# A minibinder against a cyanovirin-N domain protein

The binder covered a patch on a cyanovirin-N domain-containing protein from Magnaporthales. This surface combined a helical stretch bearing arginines, a pair of strands with a tryptophan and a small turn, and another strand from later in the chain. All structures and binding effects described here were predicted by computation, and none was measured.

Target sequence: MLPKPTAVLPLLLCLAAAAPQPATLLRRSYTRSCDGCALSDTHYLHCYCWSAGGRRVETEIDLDWCVTNSGGELAPKANGAFSKSCSHERWDEGTTNVLVAYCGDGRGGARDSKLDLNDFVHNSNGILSCHGIAGVEGRVPGGPNCPHPHTTC

Starting binder, 70 residues: QKLTPEQIEDILEAMAELAMEISERLQEAREAGESPDGALPYIEQWEALRKIMAENGVPVDPEFLKPFLQ

Modelled complex:
Amino acid sequence: MLPKPTAVLPLLLCLAAAAPQPATLLRRSYTRSCDGCALSDTHYLHCYCWSAGGRRVETEIDLDWCVTNSGGELAPKANGAFSKSCSHERWDEGTTNVLVAYCGDGRGGARDSKLDLNDFVHNSNGILSCHGIAGVEGRVPGGPNCPHPHTTC
Amino acid sequence: QKLTPEQIEDILEAMAELAMEISERLQEAREAGESPDGALPYIEQWEALRKIMAENGVPVDPEFLKPFLQ
């Protein structure tokens, strides 16, 4: 049996210290093992992510599964469906991980809001995930780049 | 003691980061006509984590290491 749960963390730190990448032990974020990330037609995050076994996997997740609009402010929330009350989804200038959208505040107004996806989107063995919800390999069925809701692309 | 699902995900993501580093270093060595030795410390670290994952019932097939596995 493995030692206490904290032994995994010291082992990771020990192994990372032997390699010149100690920053990877300070936090987990999908941008450290994914590349080519783009917003596909408003609210689909599409990347190429490395699996633990060294395969570079095409993966896509619907950010409506990950993000909500809370009174004009983007926030992480499972199945938050932010795109129903936000528009003009784009990257913050100079990033591929900070979502910007123009969001209704529920009172007849709207505002731009920013949210760093690195805080809650993960690479789960080559597949993007958020809040325990897995994306797909390839394109989300029924989405803009896979219009067939019953088949994979 | 068994790893928690969160610990498993953390290790898998760390292995993905290592896999990307290994692949980049091997490609750079190939393009320069050099030995792949610069990737060896990262391969050793990746393999140590793979063994931990196998002991916890989470096998990881090392696709990019196949040429180095005799």

Binder helix 1 ran across the patch. Its E9 and E13 hydrogen-bonded to target S124 and N123, E17 lay against R32, and A16, M20 and S23 rested on W50. Binder M15, W46, V60, E63 and F64 gathered around the target's A52–G54 turn. In each round a script mutated the template, meaning the best design so far, and the variant was compared with it.

## Helix 1 against N123 and W50

Round 1 combined E9->F with E13->I, and the variant was far inferior by the score. The model could not place it reliably. In the template, E9 had bonded to target S124, while E13 had bonded to the N123 backbone and touched R28 and S29. Hydrophobic side chains cannot make those hydrogen bonds, a plausible cost on so polar a surface.

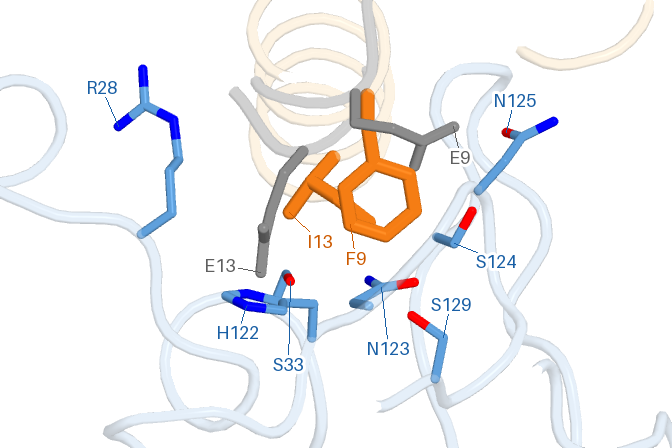
Binder E9->F and E13->I overlaid on the earlier pose near target R28, N123 and S124, with old side chains gray, new ones orange and target residues blue. Each close-up shows one of several predicted models, with close polar atoms joined by dashes; only those that persist from model to model count as bonds in the text.

Round 2, with I11->L and A16->Y, gave a binder much less likely to bind, by the model. No dependable pose emerged. I11 had made no lasting target contact, whereas the methyl group of A16 had sat against target W50. A tyrosine ring may not have fitted there, although the mutations were not tested separately.

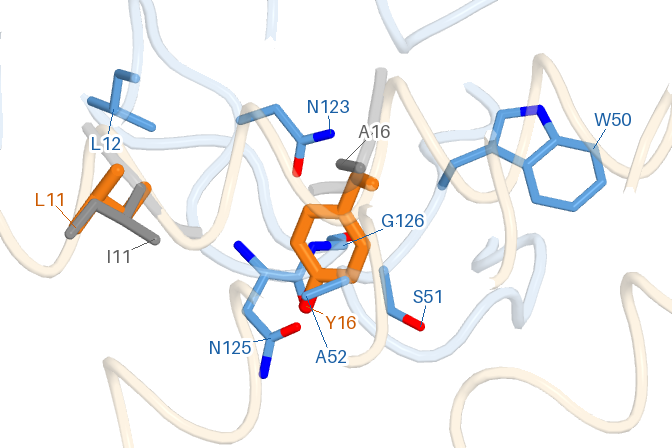
Binder A16->Y and I11->L overlaid on the earlier pose, with target W50, S51, A52 and N123.

In round 3, A14->W and A19->P were predicted to make binding far weaker. The complex became uncertain. A14 had only grazed target R28, and A19 had skimmed W50 and the turn. Proline lacks the amide hydrogen that a helix needs and may have distorted helix 1, but the bulky tryptophan could also have contributed.

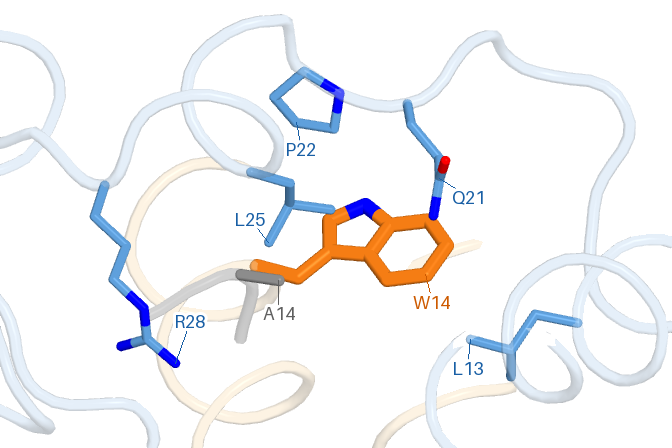
Binder A14->W with target Q21, P22, L25 and R28.

Round 4 tried A16->D alone, which proved greatly inferior by the score. Alanine had packed on target W50, but with aspartate no arrangement was convincing. Burying a carboxylate against an aromatic ring costs it its water. Together with round 2, this suggested a site suited to something small and nonpolar.

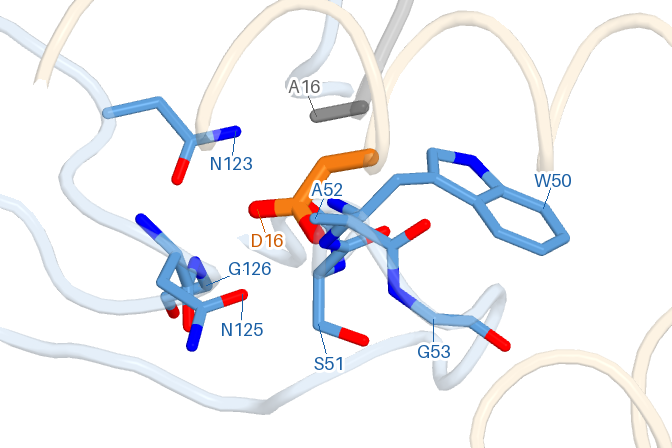
Binder A16->D overlaid on the earlier pose, among target W50, S51, A52 and N123.

## The middle of the interface and the G53 turn

M15->R and M20->G, in round 5, left the binder less likely to bind, by the model. R15 kept methionine's packing on target A52 and added a hydrogen bond to its backbone. G20, however, scarcely reached W50, where M20 had covered both W50 and S33.

As the pose shifted, binder D10 formed a salt bridge with R28 and W46 met G53, while V60 left A52 and E63 lost its backbone bond to G53. The new polar contacts apparently did not make up for these losses, and glycine may also have loosened the helix.

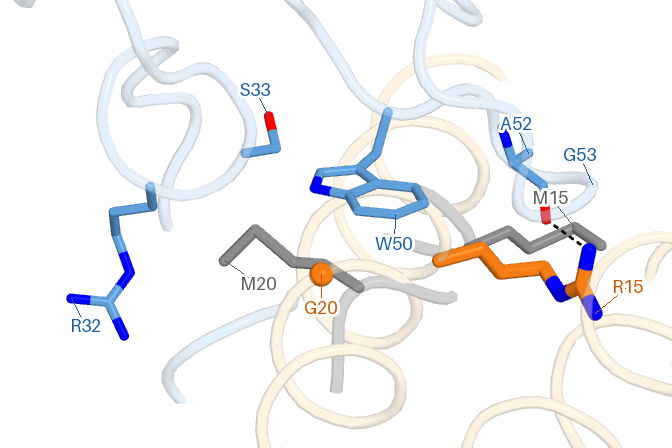
Binder M15->R and M20->G with target S33, W50, A52 and G53.

Round 6 made the conservative mutation E21->D, and predicted binding was much weaker. Neither residue held a steady contact with the target, so local contacts did not explain the result. The binder nevertheless moved, breaking the backbone bond between its E63 and target G53. Aspartate's poorer fit to helices was one possible cause.

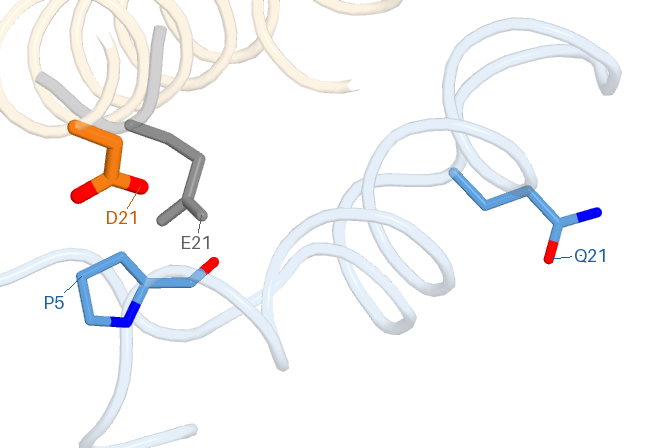
Binder E21->D with target P5 and Q21.

Round 7 paired E13->Q with Y42->I and was far inferior by the score. Q13 still touched target R28 but gave up S29 and N123, including the hydrogen bond. I42 lost the tyrosine's packing on target A19 and P20, and in the shifted pose E63 again let go of G53. As in round 1, removing the charge at position 13 may have mattered, but a second mutation clouded the reading.

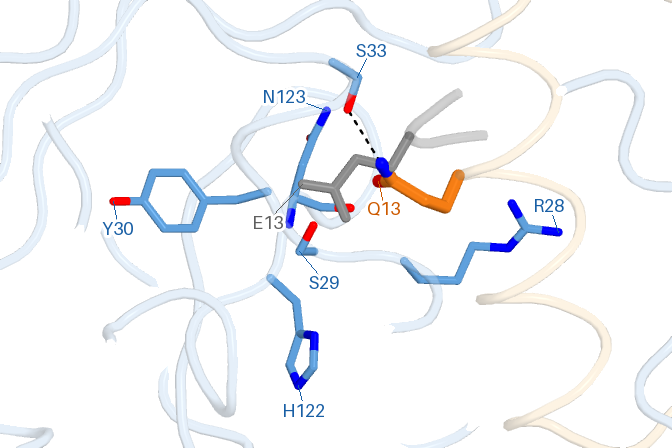
Binder E13->Q with target R28, S29, H122 and N123.

## The S124 and R28 edges

With L3->R and E9->F in round 8, the model judged binding much less likely. It settled on no trustworthy pose. L3 had occupied a loop without steady target contact, while E9 had bonded to target S124. Phenylalanine could not replace that bond, though here too it was not tested alone.

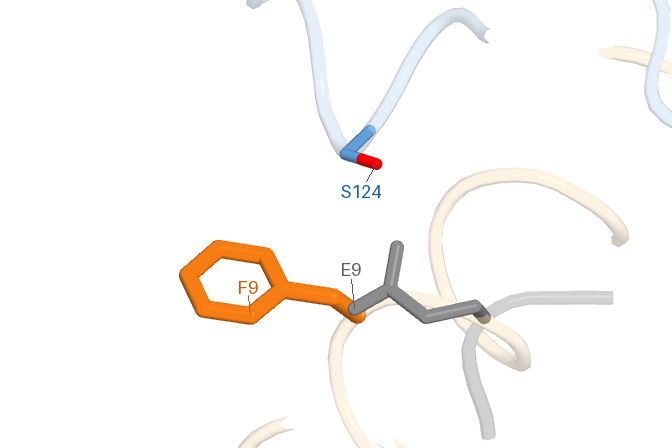
Binder E9->F with target S124.

Round 9 changed only E9->T, and the variant was predicted to bind more weakly. The hydrogen bond to target S124 disappeared, leaving threonine just brushing H122. A polar group was evidently not enough, and the position probably needed glutamate's reach or charge.

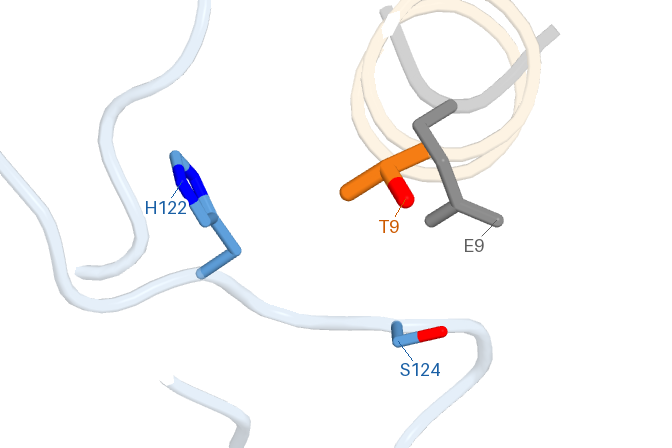
Binder E9->T with target H122 and S124.

Round 10 changed only A14->E, and the variant was predicted to bind more tightly. Like alanine, the glutamate made only glancing contact with target R28. The pose shifted, bringing binder E24 near the like-charged target D35 and removing the backbone bond from E63 to G53. These contacts did not explain the gain, though longer-range attraction to R28 may have helped. The variant with E14 became the template.

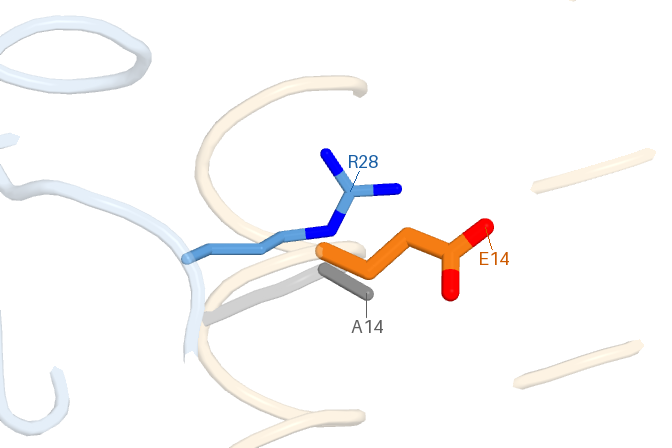
Binder A14->E with target R28.

Round 11 introduced E14->F and W46->F, a pair that was much inferior by the score. The binder's placement was no longer reliable. Position 14 lost its acid near target R28, and position 46 lost the indole NH with which tryptophan had bonded to the backbone of target A52. Phenylalanine kept the aromatic character of W46 but had no such donor. Either loss could have been responsible.

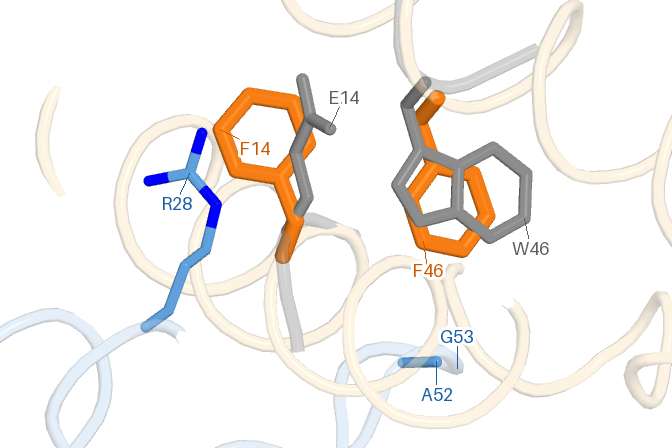
Binder E14->F and W46->F overlaid on the earlier pose, with target R28, A52 and G53.

## The W50–R55 hairpin and the helical stretch

After A19->K in round 12, the binder was far less likely to bind, by the model. Lysine packed on target W50 and G54, which alanine had only skimmed. The pose moved, so that binder L12 reached N125, E24 withdrew from D35 and S23 came off W50. The long side chain seemed to have pushed the helix out of position, so more contact at one residue did not mean a better interface.

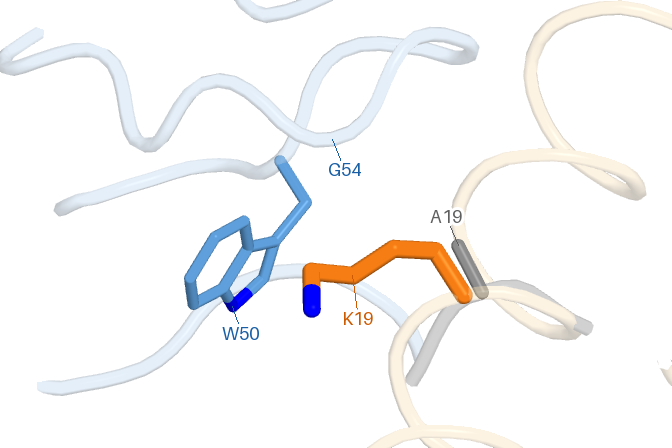
Binder A19->K by target W50 and G54, with the old binder overlaid on the new pose.

Round 13 brought M15->I and V60->G, and much weaker binding was predicted. I15 still packed on target A52, but G60 lost valine's contact with it. In the altered pose, binder M20 reached C34, F64 traded G53 for W50, and W46 no longer bonded to A52. The cluster around the turn had apparently loosened, whether through the missing valine, the branched isoleucine or both.

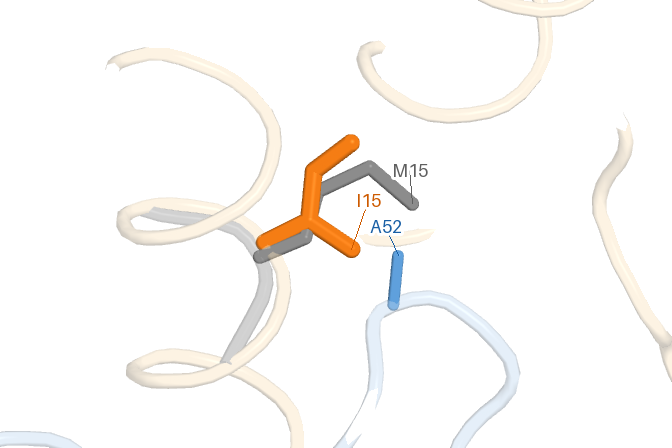
Binder M15->I by target A52, with the old binder overlaid on the new pose.

E9->K and M20->F made the variant of round 14 far inferior by the score. The model offered no credible pose. Lysine reversed the charge of the residue that had bonded to target S124, and a rigid ring replaced the flexible methionine lying on S33 and W50. Both were plausible liabilities, and their shares could not be separated.

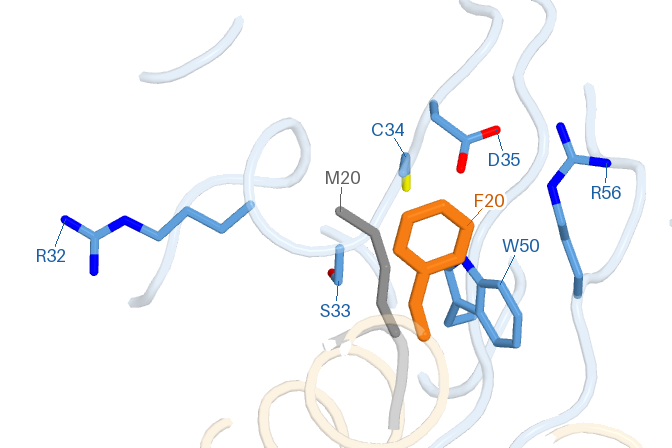
Binder M20->F overlaid on the earlier pose, with target R32, S33, D35 and W50.

A48->E and E63->D made the variant of round 15 superior by the score. Position 48 had no steady target contact before or after. E63 had also lacked one in this template, whereas D63 formed a backbone-to-backbone hydrogen bond with target G53 and packed on G53 and R55. The shorter acid may have let helix 3 settle against the turn, although a contribution from E48 could not be excluded. Both mutations joined E14 in the template.

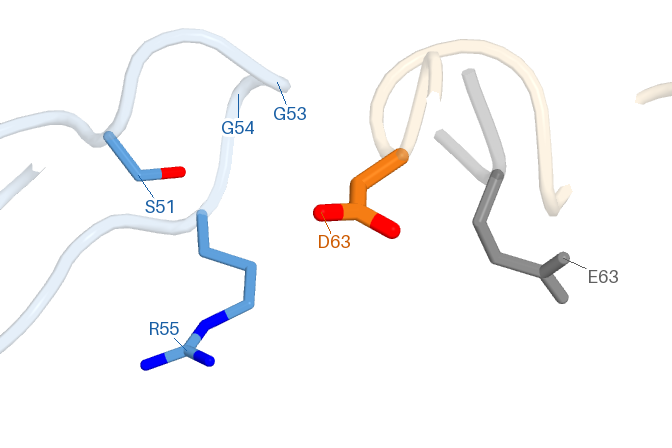
Binder E63->D by target G53, G54 and R55, with the old binder overlaid on the new pose.

Round 16 tested D10->S, which was predicted to bind much more weakly. No well-defined complex remained. D10 had only lightly touched target L26 and R28, too little to explain so large an effect. Serine may have removed a useful attraction to R28.

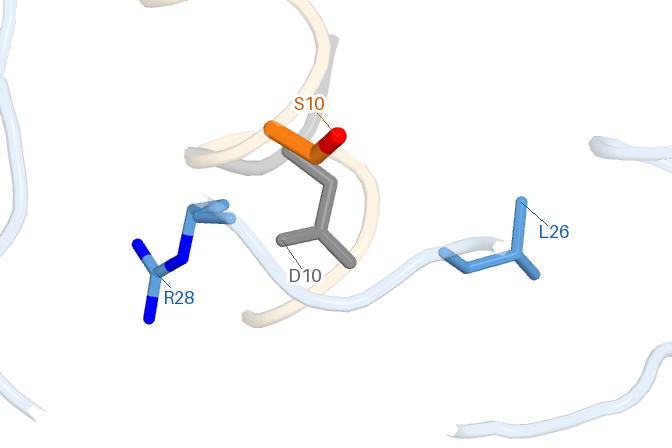
Binder D10->S overlaid on the earlier pose, with target L26 and R28.

## The complex as a whole

The best design was that of round 15, carrying A14->E, A48->E and E63->D. It was far superior to the start by the score, and its interface was predicted with confidence.

Final binder: QKLTPEQIEDILEEMAELAMEISERLQEAREAGESPDGALPYIEQWEELRKIMAENGVPVDPDFLKPFLQ

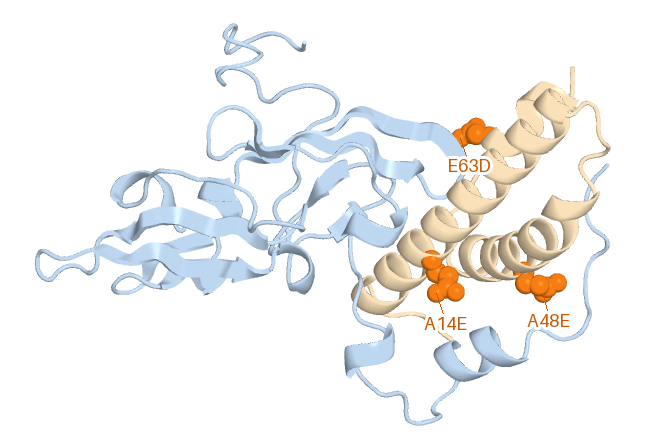
The whole final complex, with the target pale blue, the binder pale orange and the side chains changed by A14->E, A48->E and E63->D as orange spheres.

## What this target wanted from a binder

Along the polar edge, the predictions favored acids: E9 reaching target S124, E13 bonding to the N123 backbone, and D10 and E14 near R28. Binder E17 stayed against R32 but was never varied. Over target W50, they favored small residues at binder positions 16 and 19, with M20 and S23 completing the cover.

At the turn, the preferred design placed binder L12, M15 and V60 on target A52, with W46 donating a hydrogen bond to its backbone. D63 and F64 held G53 through backbone bonds, and D63 also lay against R55. Evidence for several of these positions came only from paired mutations or from the modelled contacts.

The predictions argued against removing the acids facing R28 and S124, putting bulk or charge at positions 16 and 19, and shortening E21 to aspartate. Variants with proline or glycine in helix 1, or without the side chains of V60 or W46, also fared poorly, though each carried a second mutation.